Sequence changes in a minibinder against a bacterial PAS domain-containing protein

The target is a bacterial PAS domain-containing protein: MGTVKEAGDPRVRMWAPVGQAIALLLGPYAEVVLHDPDTDCILAIWHPMTAREPGDPSLLGELDALDPSARDVFGPYEKLLADGRRLSSVSAVLRGPDGGATAVLCVNLDRTPLEQAAAVLSAFGAPSAARPQPFSSRTGTSRSSTLSAPTCAMAAVRWSG

The starting design is a 63-residue minibinder: SLRVLTAAEMARMLAVVKKAHRHWLEARARGITDREARRRFVRAQLSPEELAILDDAKHRIFQ

Backbone model:
Amino acid sequence: MGTVKEAGDPRVRMWAPVGQAIALLLGPYAEVVLHDPDTDCILAIWHPMTAREPGDPSLLGELDALDPSARDVFGPYEKLLADGRRLSSVSAVLRGPDGGATAVLCVNLDRTPLEQAAAVLSAFGAPSAARPQPFSSRTGTSRSSTLSAPTCAMAAVRWSG
Amino acid sequence: SLRVLTAAEMARMLAVVKKAHRHWLEARARGITDREARRRFVRAQLSPEELAILDDAKHRIFQ
Repeated sequence: MGTVKEAGDPRVRMWAPVGQAIALLLGPYAEVVLHDPDTDCILAIWHPMTAREPGDPSLLGELDALDPSARDVFGPYEKLLADGRRLSSVSAVLRGPDGGATAVLCVNLDRTPLEQAAAVLSAFGAPSAARPQPFSSRTGTSRSSTLSAPTCAMAAVRWSG
Repeated sequence: SLRVLTAAEMARMLAVVKKAHRHWLEARARGITDREARRRFVRAQLSPEELAILDDAKHRIFQ
């Protein structure tokens, strides 16, 4: 569940459903933050990964990293939590009818579970000297190719019991 | 650097970020509307050590 500073703010009314939808889809792995770039304050936050809440400073450096120019969507950037978790962050500049930036929506995805899973898979997928097994059974039965020659053929295809 | 910070380093970084935020609001209250001008105003209020901490903070999320 997200928290919002002021339910009457038109920017929160307009964009909170989008922030909430992203937070629901990604579950606990994503923090979603709606920022006011003028006051440099958080307007709304879903699944905070720290003790941040609406009204807290957004991060002046983060807002300064967003180019105010032609692009509306930035990232992914890497960010680090205090506890060492790595985040992949995307930011969207939300503009009013005059083209001026009225809010920024950030999504901060915790990469730690993904990196842990990849490390596990790499440990199992990198045996040195593993010899290839021919595909034989069935079917093919398959039926068919040979040895690792550049062609099919031959292979490989050897029926065995 | 993106190394994990000690609690003292995190507290100091948070204090610098909050100081920069107060100066951002001060610039806004003075009617400075251009974002780059506000950034220059804020950075003028900070020491070189504080600026280094602030620049590192943009790569992090903390309380």

All structures and shifts in binding described here come from computer predictions of the interface, not from measurements.

Design 1. R35M scores far below the starting design, which remains the incumbent. In the binder's second helix, Arg35 rests against target Pro37 and hydrogen-bonds to its backbone. Methionine keeps much of the length but has no side-chain donor, and the variant cannot be placed reliably on the target. Losing that polar anchor is the likely cause.

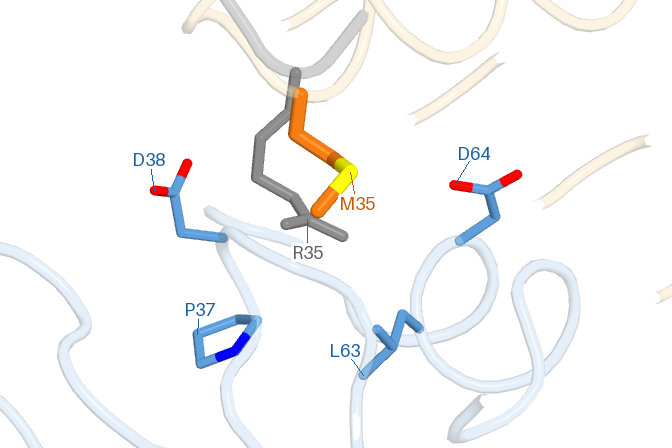
R35M near target Pro37, Asp38, Leu63 and Asp64, with the old side chain gray, the new one orange and target residues blue. Each close-up shows one of several predicted models, with close polar atoms joined by dashes; a bond that most other predictions lack is treated as absent in the text.

Design 2. R39P+R60M is predicted to bind much more weakly than the incumbent. Binder Arg39 forms a salt bridge with target Asp64, whereas binder Arg60 only grazes target Leu80. Proline removes the charge and probably distorts the second helix, making it the stronger suspect, but the changes come together and leave no dependable complex to inspect.

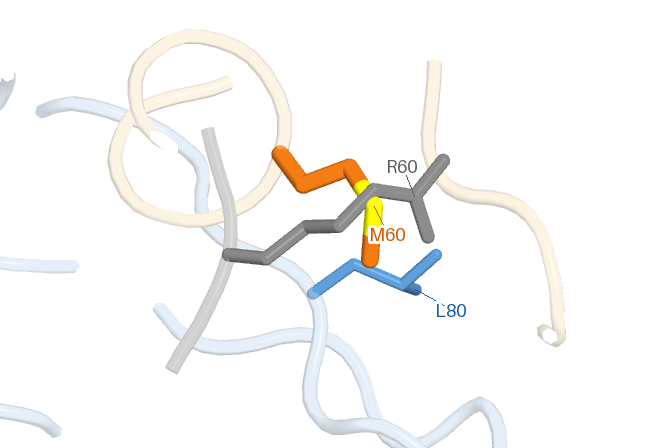
The R60M change beside target Leu80.

Design 3. With R28K+H59I, the design falls far below the incumbent. Arg28, in the binder's first helix, lies against target Asp38 and Thr39 and pairs with the aspartate's charge. Binder His59 bonds to target Leu80 backbone to backbone, which isoleucine could in principle also do. Lysine may be a poor substitute for arginine's broad guanidinium group, though the variant's placement is uncertain and neither change is tested alone.

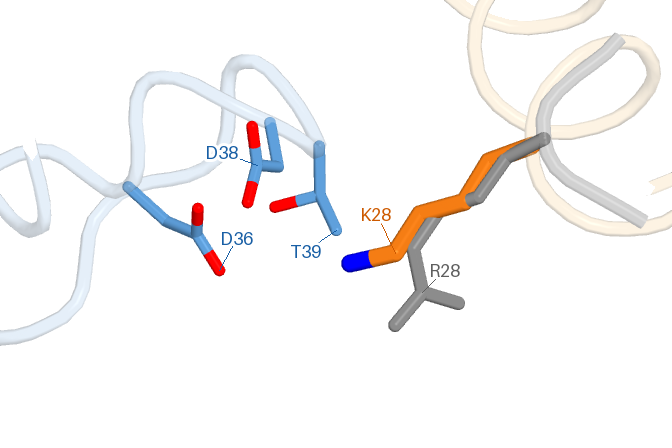
R28K with target Asp36, Asp38 and Thr39.

Design 4. W24L sharply weakens predicted binding. Binder Trp24 does two jobs, packing against target Thr39, Asp40 and Leu60 while donating a hydrogen bond to the backbone of Asp38. Leucine offers less surface and no equivalent of the indole NH, which may be why no convincing binding mode emerges.

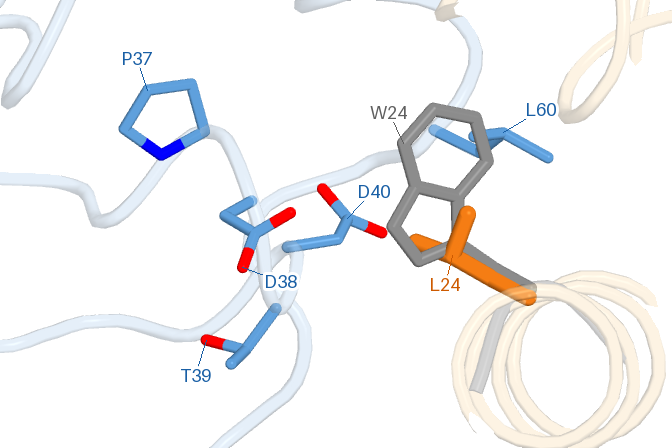
W24L among target Pro37, Asp38, Thr39, Asp40 and Leu60.

Design 5. H21M+F62Q scores far below the incumbent. Binder His21 sits against target Asp40 and Pro57, hydrogen-bonding to both the backbone and side chain of the aspartate, while Phe62 in the binder's tail touches target Leu59. The pair gives up a polar ring and an aromatic contact at once. Either loss could matter, and the modelled complex is too uncertain to separate them.

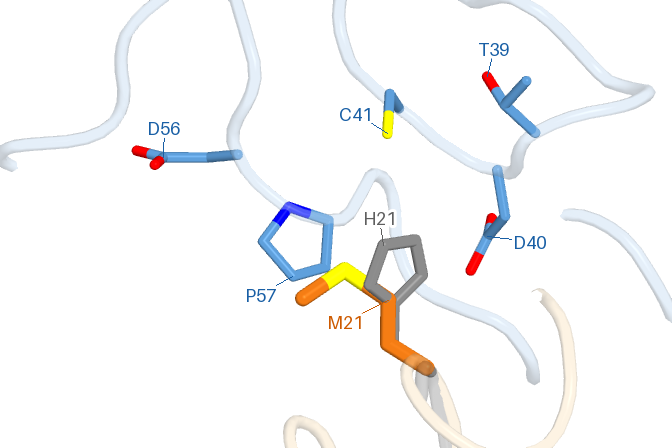
H21M alongside target Thr39, Asp40, Cys41 and Pro57.

Design 6. F62P is predicted to bind much more tightly and becomes the incumbent. Where phenylalanine touched target Leu59, binder Pro62 nestles against target Thr50, Leu81 and Leu87, and its backbone hydrogen-bonds to Arg52. The binder shifts, bringing its Val4 onto target Asp83 and its Leu5 onto target Ala82, with a backbone hydrogen bond there. In exchange, binder His59 and Ile61 lose their backbone bonds to target Leu80, and Ile61 stops packing against target Lys79. Proline's restricted backbone plausibly favors a tail shape that fits this new arrangement.

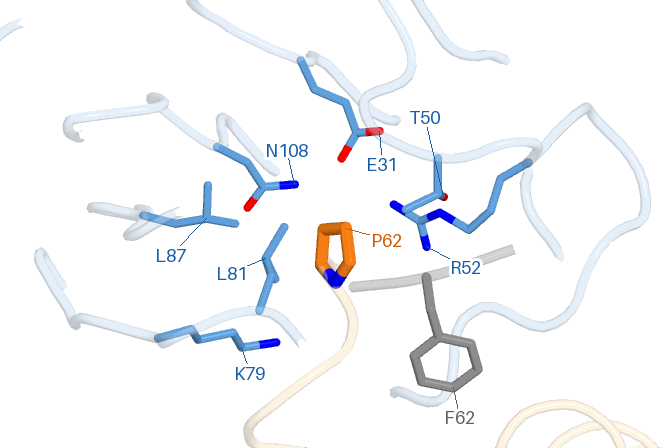
F62P with target Thr50, Arg52, Lys79, Leu81 and Leu87.

Design 7. L25F, made on top of F62P, scores far below the new incumbent. Binder Leu25 lies against target Thr39, whereas phenylalanine contacts target Cys41 instead. The backbone bond between binder His59 and target Leu80 returns, but evidently does not compensate. The larger, flat ring may fit less well against the Thr39 loop.

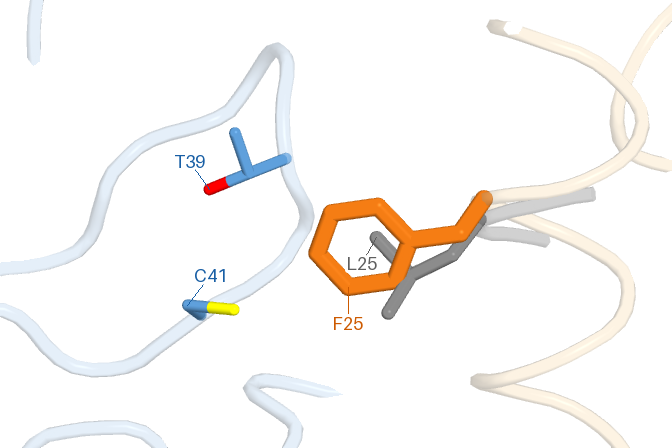
L25F next to target Thr39 and Cys41.

Design 8. Q63M leaves predicted binding about the same and is not kept. The binder's terminal Gln63 touches target Leu60 and Cys106, hydrogen-bonds to Lys79, and uses its backbone to bond to His35. Methionine keeps the His35 and Cys106 contacts, packs against target Leu63 and Lys79, and adds a backbone bond to Arg52. Binder His59 also regains its bond to target Leu80. These gains seem to balance the lost side-chain hydrogen bond.

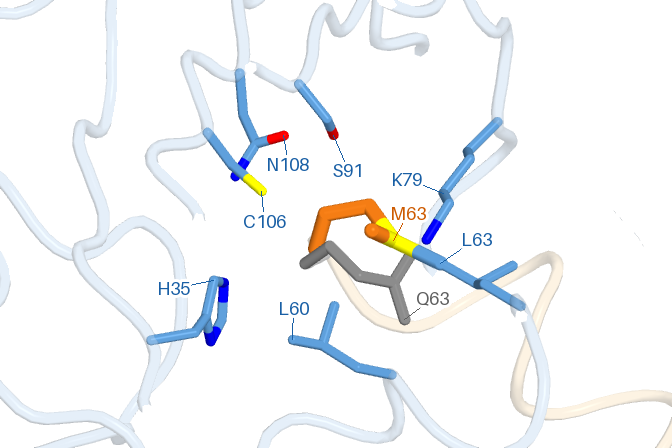
Q63M among target His35, Leu60, Leu63, Lys79 and Cys106.

Design 9. For W24D, the prediction is much weaker binding. In the incumbent, binder Trp24 covers target Thr39, Asp40 and Gly61 and still bonds to the Asp38 backbone. Aspartate yields no trustworthy complex. Repulsion from the two target aspartates may contribute, but neutral leucine also fares badly, so loss of the indole is the simpler explanation.

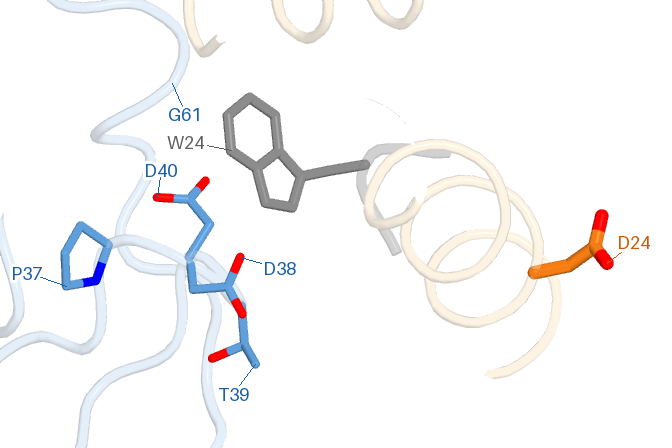
W24D near target Asp38, Thr39, Asp40 and Gly61.

Design 10. V4T+H21F lands far below the incumbent. Binder Val4 touches target Asp83, and binder His21 now hydrogen-bonds to the backbones of target Thr39 and Asp40. Threonine roughly preserves valine's shape, while the phenylalanine ring cannot make histidine's bonds. Chemistry therefore points to position 21, although this pair, with no well-defined position on the target, cannot settle the matter.

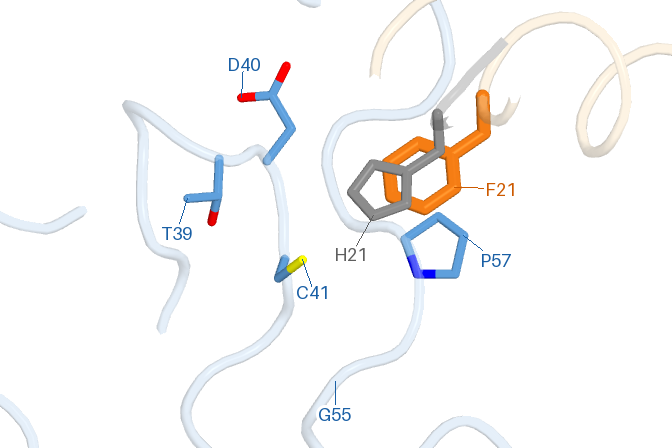
H21F beside target Thr39, Asp40, Gly55 and Pro57.

Design 11. R28D+Q63R is predicted to bind far more weakly. The first change replaces the binder's salt-bridge partner for target Asp38 with a like charge. The second puts a positive side chain where glutamine bonded to target Lys79. Both could be repulsive, but the variant does not dock convincingly and their shares are unknown.

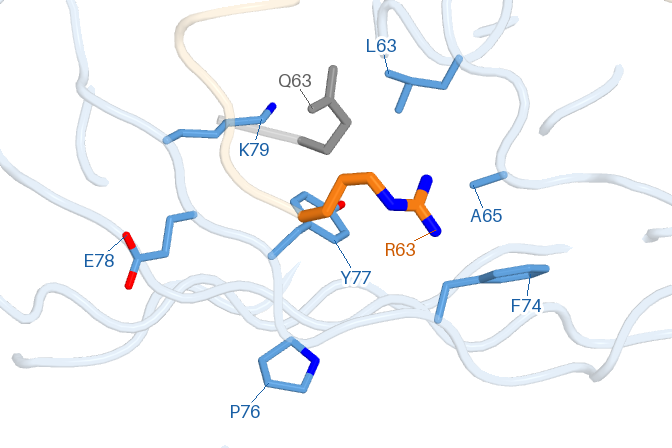
Q63R with target Leu63, Tyr77, Glu78 and Lys79.

Design 12. Combining H21Y+R35F gives a design that scores far below the incumbent. Binder Arg35 now bonds to the backbones of target Pro37 and Leu60 and leans on Leu66. Phenylalanine cannot bridge those backbones, and tyrosine is probably too long to reproduce the bonds of binder His21. No reliable arrangement is found, and either change could be responsible.

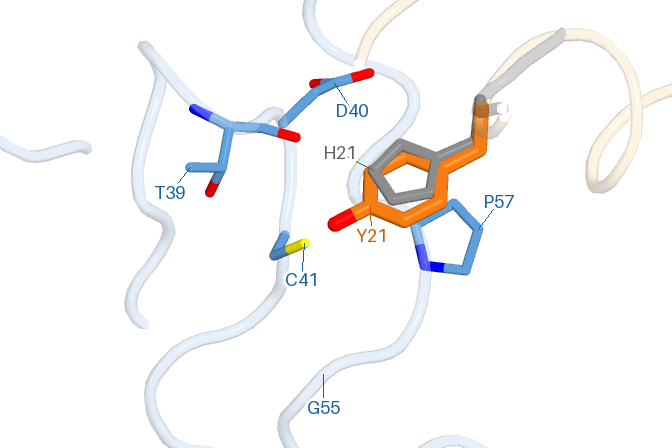
H21Y near target Thr39, Asp40, Cys41 and Pro57.

Design 13. R28Y+R35E also brings a large drop in predicted binding. The binder loses the charge that pairs with target Asp38 and the donor that reaches the Pro37 and Leu60 backbones, and it presents a carboxylate to an already acidic loop. Poorer charge complementarity is a reasonable reading, though the new contacts cannot be established.

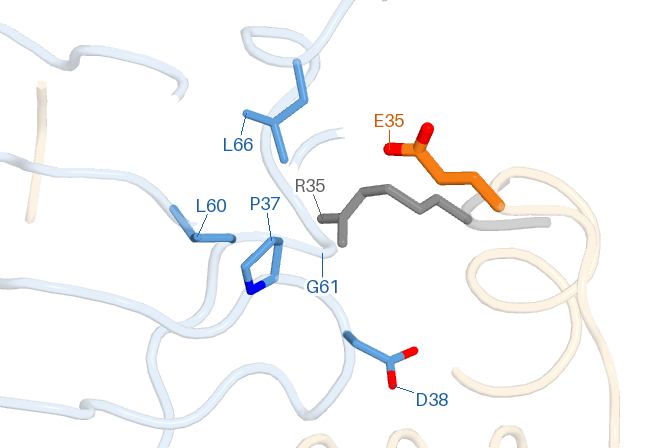
R35E among target Pro37, Asp38, Leu60 and Leu66.

Design 14. M10E+R43F scores above the incumbent and replaces it, so both changes are carried forward with F62P. Binder Glu10 touches target Ala82, just as methionine did. Binder Phe43 gives up arginine's salt bridge with target Glu62 and hardly reaches that residue. Elsewhere, binder His59 recovers its bond to target Leu80, and the backbone of binder Gln63 gains one to target Asn108. The local contacts do not explain the gain. It may come indirectly from a better-seated tail, and neither change can be credited alone.

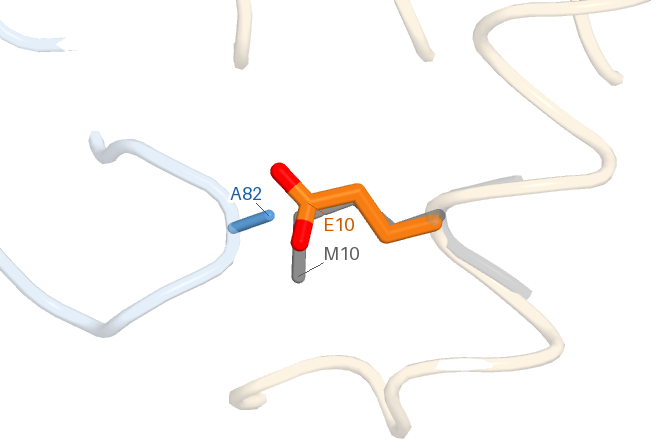
M10E beside target Ala82.

Design 15. H21F, this time alone, is predicted to bind much more weakly than the new incumbent. Phenylalanine still touches target Pro57 but loses the hydrogen bonds to the Thr39 and Asp40 backbones. The binder shifts, and its Trp24 and Leu25 both come off target Thr39. New tail contacts with target Asn108 and Arg52 do not make up for this. Histidine's bonds appear to hold the first helix in register, and their loss could account for design 10 as well.

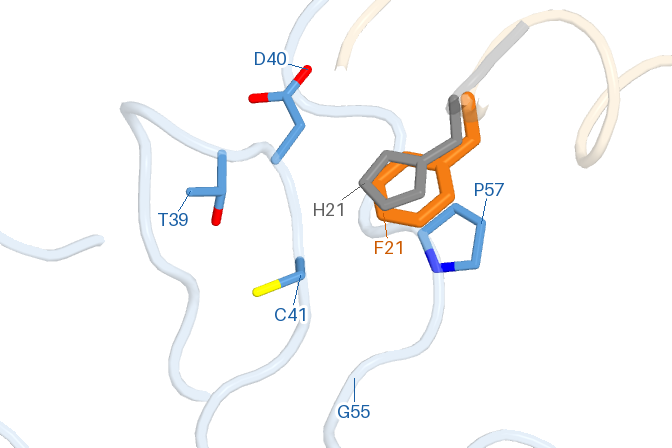
H21F with target Thr39, Asp40, Cys41 and Pro57.

Design 16. R35V scores far below the incumbent. Valine touches target Leu63 but makes neither of arginine's bonds to the Pro37 and Leu60 backbones. Binder Val4 and Leu5 also lose their hold on target Asp83 and Ala82, although binder Gln63 gains a backbone bond to target Arg52. As with methionine, a hydrophobic side chain seems unable to replace a long hydrogen-bond donor.

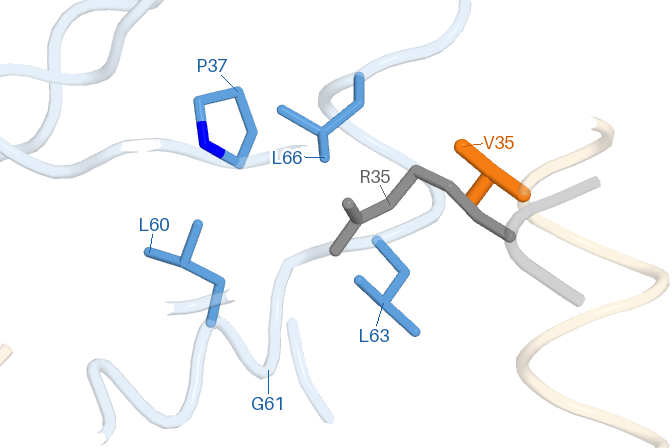
R35V near target Pro37, Leu60, Leu63 and Leu66.

Design 17. L2F scores about level with the incumbent, which stays. Near the binder's N terminus, leucine and phenylalanine both rest on target Leu80, and no other contact changes. This spot appears to accept either hydrophobic side chain without rewarding the extra bulk.

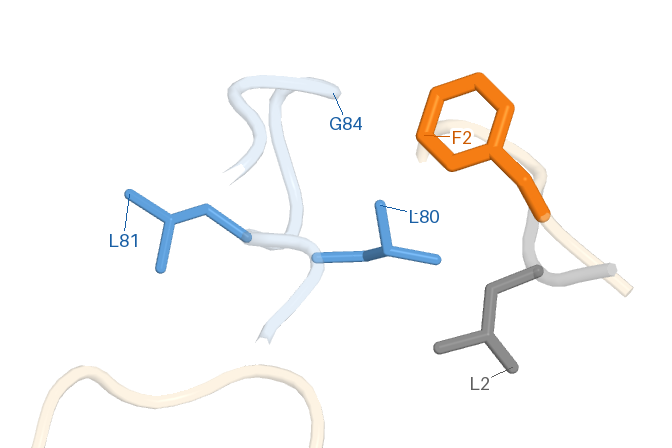
L2F alongside target Leu80, Leu81 and Gly84.

The best overall is design 14, which carries M10E+R43F+F62P and is predicted, with a confidently modelled interface, to bind much more tightly than the start: SLRVLTAAEEARMLAVVKKAHRHWLEARARGITDREARRRFVFAQLSPEELAILDDAKHRIPQ

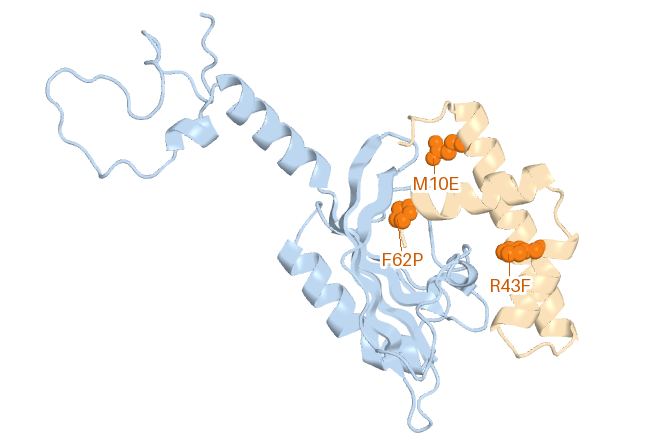
The whole final complex, with the target pale blue, the binder pale orange and the side chains changed by M10E+R43F+F62P as orange spheres.

The predictions favor a binder that meets the target's acidic Pro37 to Asp40 segment with hydrogen-bond donors and positive charge. Single changes give the clearest evidence: binder position 21 prefers histidine, which bonds to the target backbone; 24 prefers tryptophan, which both packs and donates; 25 prefers leucine to phenylalanine; and 35 prefers arginine, which spans the backbones of target Pro37 and Leu60. Binder Arg28 and Arg39 also look worth keeping, though they are changed only in pairs. Binder Arg38 forms a salt bridge with target Asp38 but is untested.

In the binder's tail, the predictions favor proline at 62, seated against target Thr50, Leu81 and Leu87. Glutamate at binder position 10 and phenylalanine at 43 are favored as a pair, for reasons that remain unclear. The binder's ends allow some freedom, with leucine or phenylalanine at 2 and glutamine or methionine at 63. What the predictions discourage is trading the donors at 21, 24 and 35 for purely hydrophobic side chains, pointing acidic groups at the target's Asp38 loop and, probably, putting proline inside the second helix.